# Tuning a minibinder against a bacterial putative gamma-glutamylcyclotransferase

The binder covers a surface where two helical segments meet neighboring loops and strand edges, mixing hydrophobic side chains with charged groups and exposed backbone. This surface belongs to a bacterial putative gamma-glutamylcyclotransferase, and the binder is an 89-residue, four-helix miniprotein.

Target sequence: MELLFVYGTLQDPAVQQRLIGRIVTGTPDTLEGFFKSSMSMSEGIYPLVIPRHGHEVNGLVLEITLEELLAMDVYETSAYRRVRVPLRSGRETWVYA

Starting binder sequence: MSERERRFGEALISLYRLAVRAVKGDEEAEERKYRLKAEIHREFADDPDMVRRLKLYMLDVLKEAMKRGVDPEEALREYERAMRRFLSR

The predicted pose of the binder on its target:
Amino acid sequence: MELLFVYGTLQDPAVQQRLIGRIVTGTPDTLEGFFKSSMSMSEGIYPLVIPRHGHEVNGLVLEITLEELLAMDVYETSAYRRVRVPLRSGRETWVYA
Amino acid sequence: MSERERRFGEALISLYRLAVRAVKGDEEAEERKYRLKAEIHREFADDPDMVRRLKLYMLDVLKEAMKRGVDPEEALREYERAMRRFLSR
Repeated sequence: MELLFVYGTLQDPAVQQRLIGRIVTGTPDTLEGFFKSSMSMSEGIYPLVIPRHGHEVNGLVLEITLEELLAMDVYETSAYRRVRVPLRSGRETWVYA
Repeated sequence: MSERERRFGEALISLYRLAVRAVKGDEEAEERKYRLKAEIHREFADDPDMVRRLKLYMLDVLKEAMKRGVDPEEALREYERAMRRFLSR
């Protein structure tokens, strides 16, 4: 199982059902040292987190399978990279940033 | 199916193959994955409906494979076969 920190539309159970194929109960957590911004692309406006000292982003940690994570790697827009980060809780998770 | 749709569908297959290799520790595949994602964006972002439709088709195929408990390599082969049949319609 993999841990994924989500701060955009994947927090919505309806989006989880559509993209992952199941609703994933998430647990609240916080990404410190980042600022939640947005980015315009041809497909629409997407949330993005940018390193910024003194800021934080609230979100959810989802427990997903490796296969689900691989499918998300292909689905996500080219603007994101998947990186490993520590959260306020002390958990290490993946994040698209 | 248009030639452009076929090219994009093939690019998605290549991208998923790189993702499977990358998760197994292939650092070169990880970097190629991001380069290919950027190339795909530059070429196909002007047709967001096609991009979304084929990506959602990919997710549908992969979700079905995951219900059967197949490993990532088998899921890749199933996706490749399914997508190529889809693109030939």

Every structure and outcome here is computed, and binding has not been measured. Mutations are always in the binder, and target residues are marked as such. The starting design is the first running best.

## 1. Mutant A19V/K55R

Problem: Is A19V/K55R likely to make the binder stickier toward the target?

Solution: No, likely far less sticky. Originally, A19 grazes target L70, while K55 on helix 3 lies against target Y75 and hydrogen-bonds to its backbone. The mutant cannot be placed reliably, so neither larger side chain can be singled out.

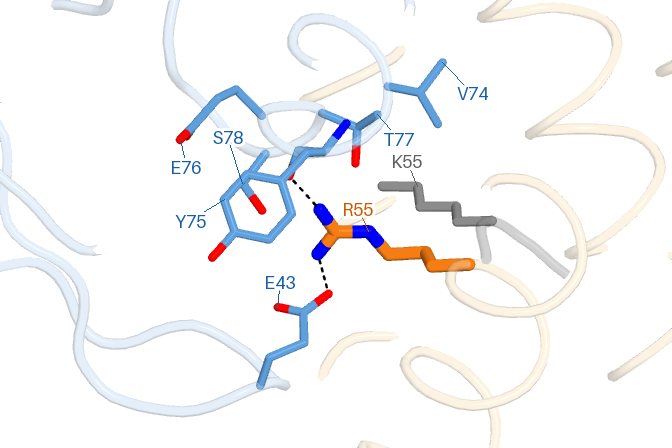
K55R near target V74, Y75 and E76, with the old side chain gray, the new one orange and target residues blue. Each close-up shows one of several predicted models, with close polar atoms joined by dashes; a bond that most other predictions lack is treated as absent in the text.

## 2. Mutant Y34E/K55H

Problem: How would binding shift if the binder took on Y34E/K55H?

Solution: It would likely weaken greatly. Y34 on helix 2 normally rests against target R81 and hydrogen-bonds to the target R82 backbone. With both this ring and K55 replaced, no convincing complex emerges.

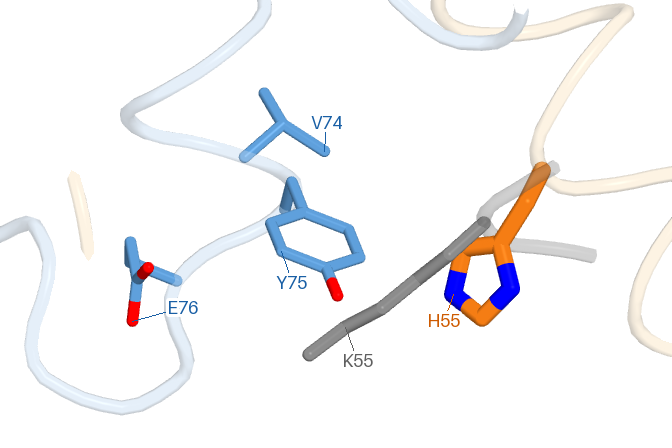
K55H beside target V74, Y75 and E76.

## 3. Mutant R52E/K63Q

Problem: Would one expect R52E/K63Q to bind less well than the running best?

Solution: No; one would anticipate better binding. R52 sits near the similarly charged target R18, whereas E52 touches and hydrogen-bonds to target Y75. Q63 keeps lysine's hydrogen bond to the target R18 backbone and adds one to that of target L19. Either mutation could help, and both carry forward.

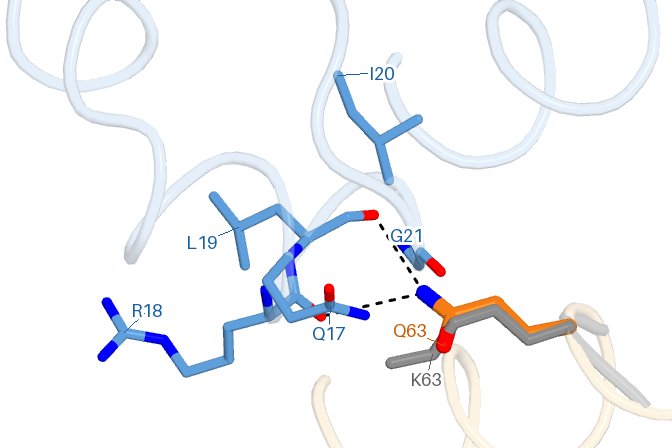
K63Q beside target R18, L19, I20 and G21.

## 4. Mutant A45P/K55H

Problem: Would A45P/K55H be preferred over the running best for engaging the target?

Solution: No, the running best is predicted to bind far better. Proline loses the backbone hydrogen bond from A45 to target S42. H55 gives up target Y75 and only brushes target V74, and the binder shifts position. Histidine may lack lysine's flexible reach.

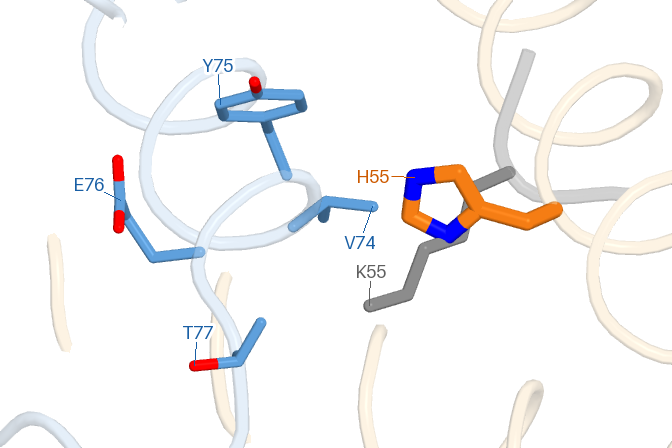
K55H with target V74 through T77.

## 5. Mutant A19T/A45K

Problem: What would you expect A19T/A45K to do to binding strength, if anything?

Solution: Probably weaken it. T19 presses against target L70 and D73, where alanine makes little contact, but K45 loses the backbone hydrogen bond to target S42. Crowding at 19 or a disturbed loop at 45 could be responsible.

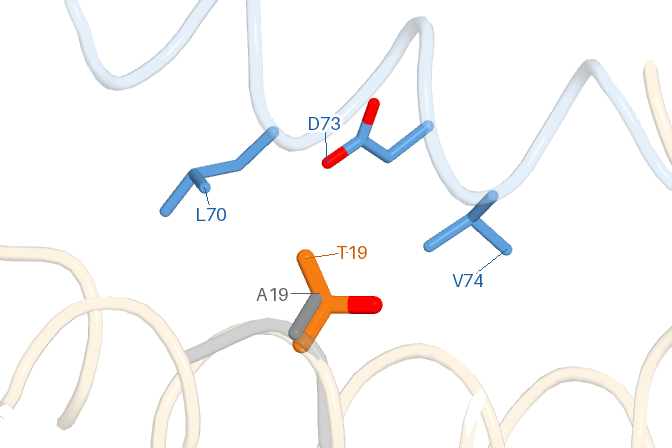
A19T beside target L70, D73 and V74.

## 6. Mutant E52K/P72L

Problem: Is E52K/P72L likely to make the binder stickier?

Solution: No, binding is likely unchanged. K52 lets go of target Y75, while L72 covers target E67 and L70 as proline does. This suggests that neither the charge nor the hydrogen bond of E52 is essential. Neither mutation is kept.

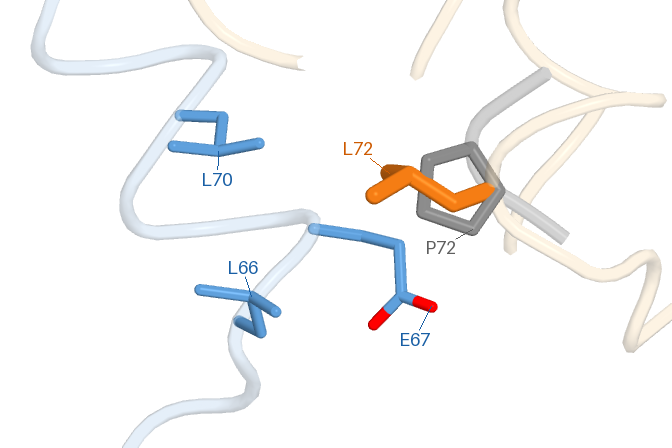
P72L beside target L66, E67 and L70.

## 7. Mutant Y34S/L59Q

Problem: How would binding shift with Y34S/L59Q?

Solution: It would likely weaken sharply. In the running best, L59 nestles against target L19 and Y75. Glutamine brings a polar amide to that hydrophobic spot, and serine removes the ring beside target R81. Either might explain why no dependable complex is predicted.

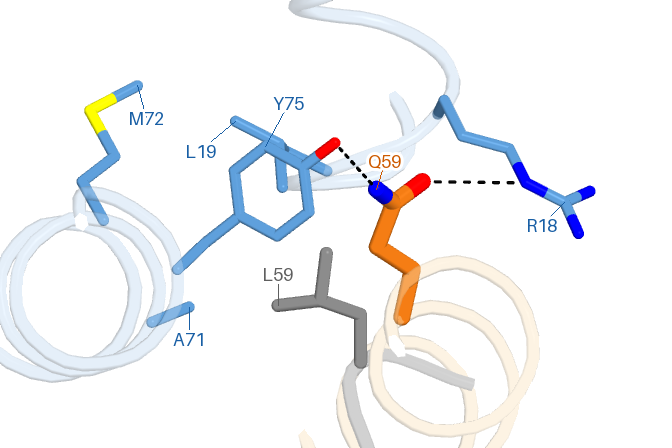
L59Q among target L19, A71, M72 and Y75.

## 8. Mutant A45I/L59F

Problem: Would one expect A45I/L59F to bind less well than the running best?

Solution: Yes, much weaker binding is anticipated. Both side chains grow, one near target S42 and one facing target L19 and Y75, and the mutant finds no clear placement. Hydrophobicity alone may not suffice at 59, although I45 could also be responsible.

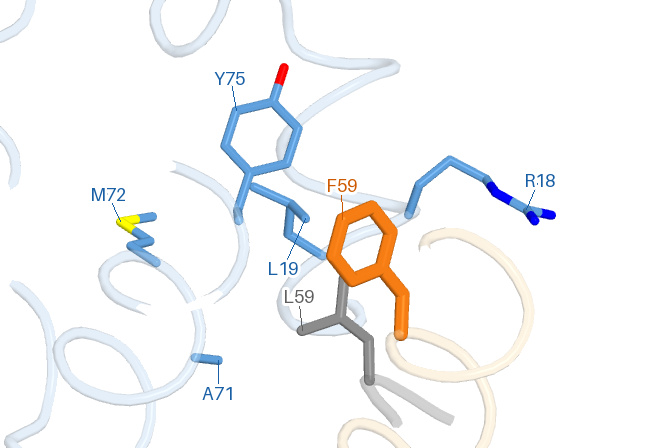
L59F among target L19, A71, M72 and Y75.

## 9. Mutant V23S/V51M

Problem: Would V23S/V51M be preferred over the running best?

Solution: Yes, it is predicted to bind better. S23 retains valine's contacts with target L66 and L70, and M51 just reaches target T77. Binder I40 and K55 now also meet target T77, K55 with a hydrogen bond, while contacts with target M41 and S78 fade. This rearrangement may explain the gain. Both mutations carry forward.

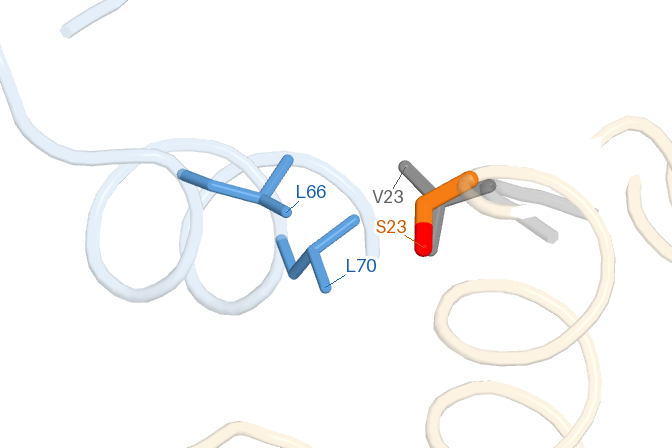
V23S beside target L66 and L70.

## 10. Mutant Y34R/M66R

Problem: What would you expect Y34R/M66R to do to binding strength?

Solution: Probably weaken it. R34 trades tyrosine's packing and hydrogen bond for a positive charge near target R81. R66 hydrogen-bonds to the target I20 backbone but abandons methionine's contacts with target E67 and E68. The new bond apparently does not cover these costs.

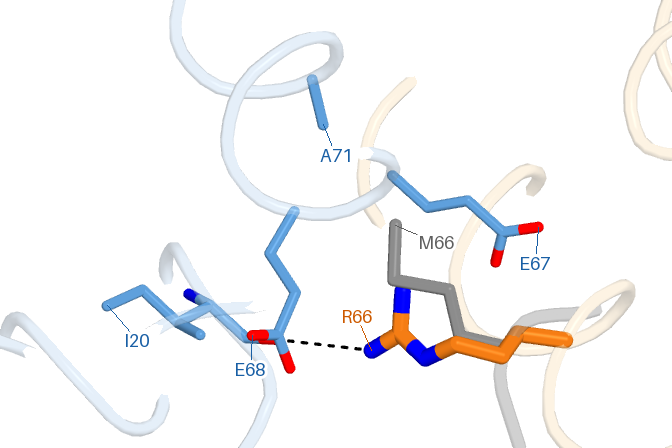
M66R with target I20, E67, E68 and A71.

## 11. Mutant S23A/P72L

Problem: Is S23A/P72L likely to make the binder stickier?

Solution: No, likely about as sticky. A23 still meets target L66 and L70, and L72 still meets target E67 and L70. The serine hydroxyl and proline ring both seem dispensable, and the running best stands.

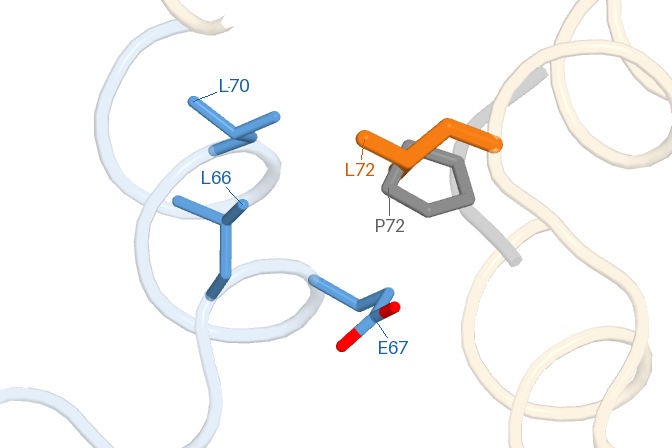
P72L near target L66, E67 and L70.

## 12. Mutant K33R/E52T

Problem: How would binding shift if the binder took on K33R/E52T?

Solution: It would likely weaken a great deal. R33 loses lysine's salt bridge to target D73 yet stays near the positive target R82, and T52 loses target Y75. Because mutant 6 tolerates that second loss, K33R is the likelier cause, though it is not tested alone.

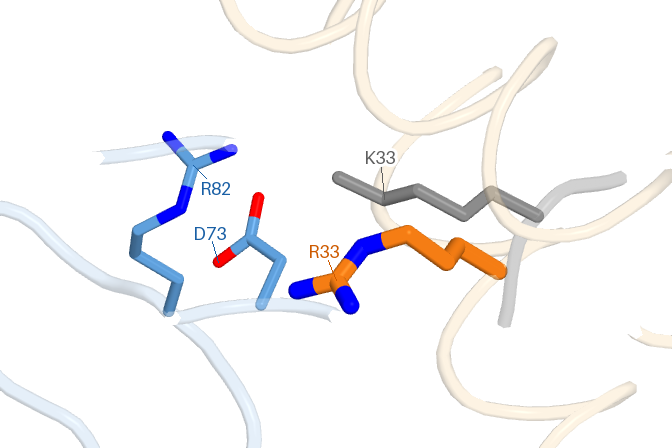
K33R with target D73 and R82.

## 13. Mutant K37A/Q63R

Problem: Would one expect K37A/Q63R to bind less well than the running best?

Solution: Yes, far weaker binding is anticipated. A37 touches target T77 but cannot replace lysine's hydrogen bonds to the backbone of target D73 and E76. R63 keeps the backbone bond to target R18 and drops the one to target L19. Both losses plausibly matter.

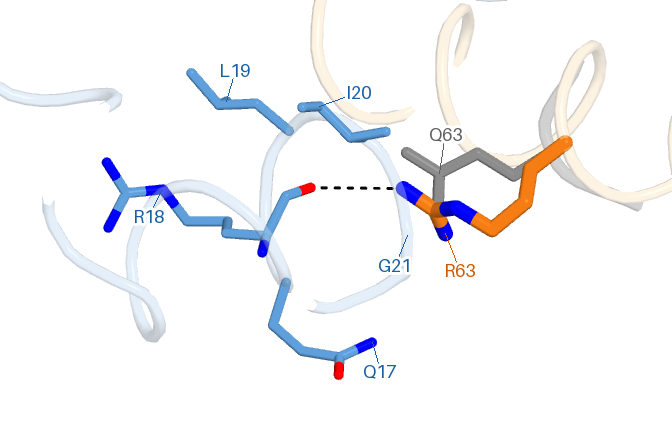
Q63R beside target R18, L19 and G21.

## 14. Mutant H41F/D71K

Problem: Would H41F/D71K be preferred over the running best?

Solution: No; neither is predicted to bind better. F41 settles against target M41, which histidine only skims, while K71 loses a faint contact with target E67. Both positions appear peripheral, and neither mutation is kept.

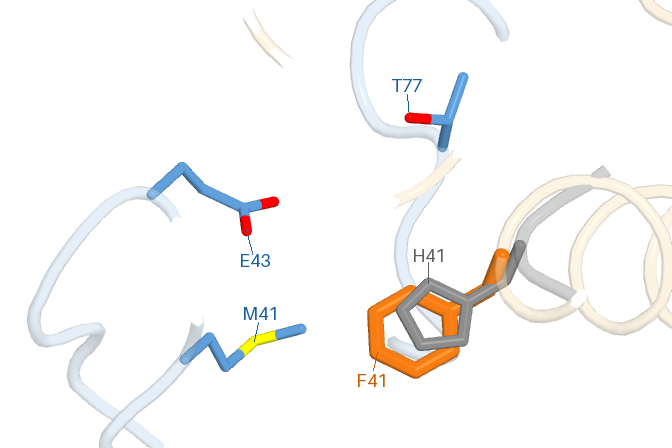
H41F near target M41, E43 and T77.

## 15. Mutant Y34L/M58K

Problem: What, if anything, would you expect Y34L/M58K to do to binding?

Solution: Probably weaken it severely. Lysine introduces a charge where M58 lies against target V74 and Y75, and L34 lacks tyrosine's ring and hydroxyl. Either could be costly, but there is no trustworthy complex to inspect.

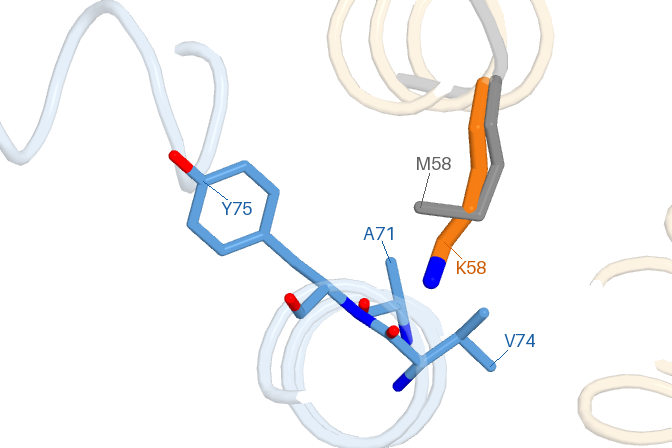
M58K, overlaid on the earlier design's pose, with target A71, V74 and Y75.

## 16. Mutant E52F/Q63R

Problem: Is E52F/Q63R likely to make the binder stickier?

Solution: No, likely less sticky. F52 loses the hydrogen bond to target Y75 and only grazes it. R63 bonds to the backbone of target L19 but no longer target R18. Arginine again holds just one of glutamine's two partners, which may contribute.

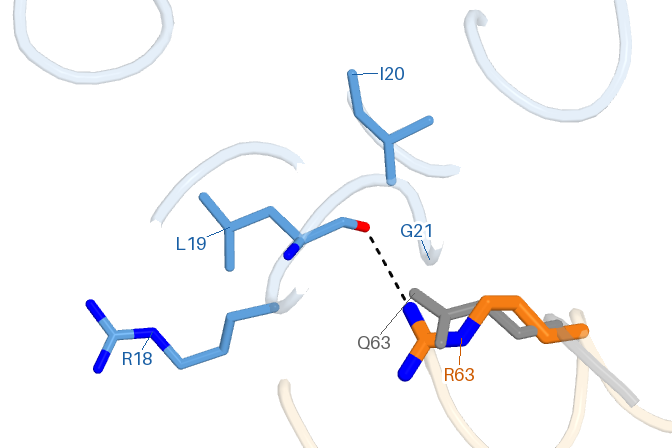
Q63R with target Q17 through G21.

## 17. Mutant Y34R/E78T

Problem: How would binding shift with Y34R/E78T?

Solution: It would likely weaken. R34 touches target Y80 but loses the backbone bond to target R82 and brings like charge near target R81. Binder K37 also loses its backbone bonds. Binder position 78 has no lasting target contact either way, so suspicion falls on Y34R.

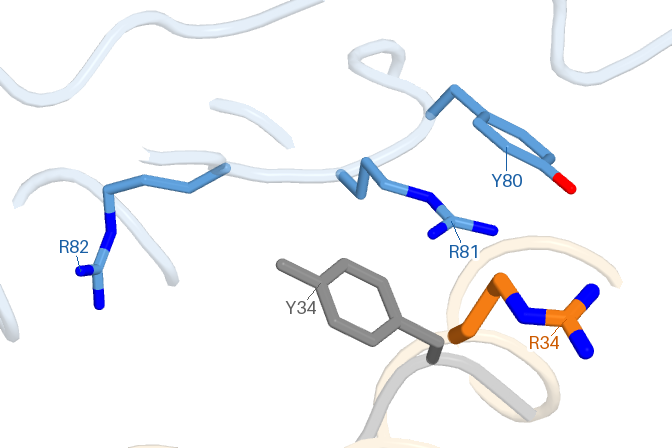
Y34R beside target Y80, R81 and R82.

## 18. Mutant L15D/L59F

Problem: Would one expect L15D/L59F to bind less well than the running best?

Solution: Yes, much weaker binding is anticipated. Aspartate puts a charge where L15 covers target V74, and phenylalanine adds bulk facing target L19 and Y75. The binder's placement becomes uncertain, so buried charge and crowding remain only possible explanations.

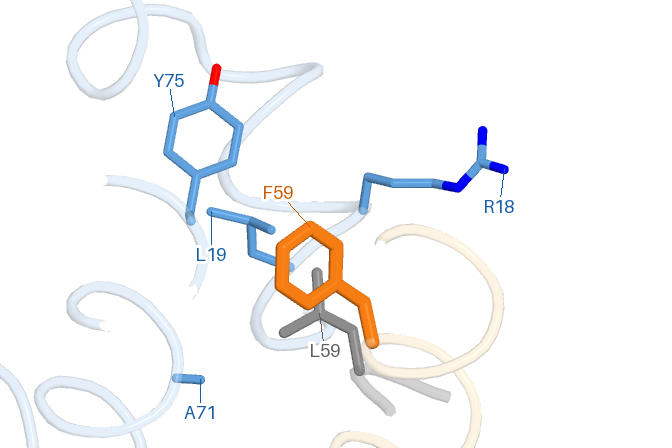
L59F near target R18, L19, A71 and Y75.

## What the target wants from a binder

The overall best is mutant 9, which carries V23S/V51M/R52E/K63Q relative to the start. It is predicted to bind far better than the starting design, with a confidently modelled interface.

Final binder sequence: MSERERRFGEALISLYRLAVRASKGDEEAEERKYRLKAEIHREFADDPDMMERLKLYMLDVLQEAMKRGVDPEEALREYERAMRRFLSR

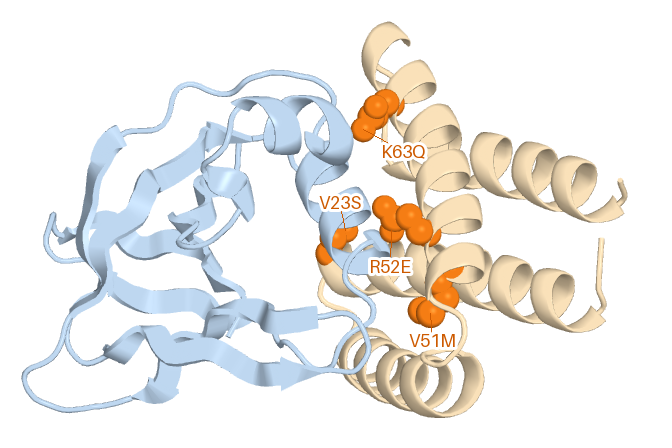
The final complex, with the target pale blue, the binder pale orange and side chains that differ from the start as orange spheres.

The predictions favor a hydrophobic center, with binder L15, Y16, M58, L59 and L62 covering target L19, L70, A71, V74 and Y75. Around it, they favor side chains that hydrogen-bond to target backbone: tyrosine at 34, lysine at 37 and 55, and glutamine at 63. Lysine at 33 adds a salt bridge to target D73. The edges look more forgiving, accepting serine or alanine at 23, histidine or phenylalanine at 41, glutamate or lysine at 52, and proline or leucine at 72.

Because the mutations come in pairs, these individual preferences are inferences. With that caution, the predictions favor avoiding charge at 15 and 58, polar or bulkier residues at 59, and arginine at 33, 34 and 63. They also favor leaving Y34, K37, K55 and the alanines at 19 and 45 in place.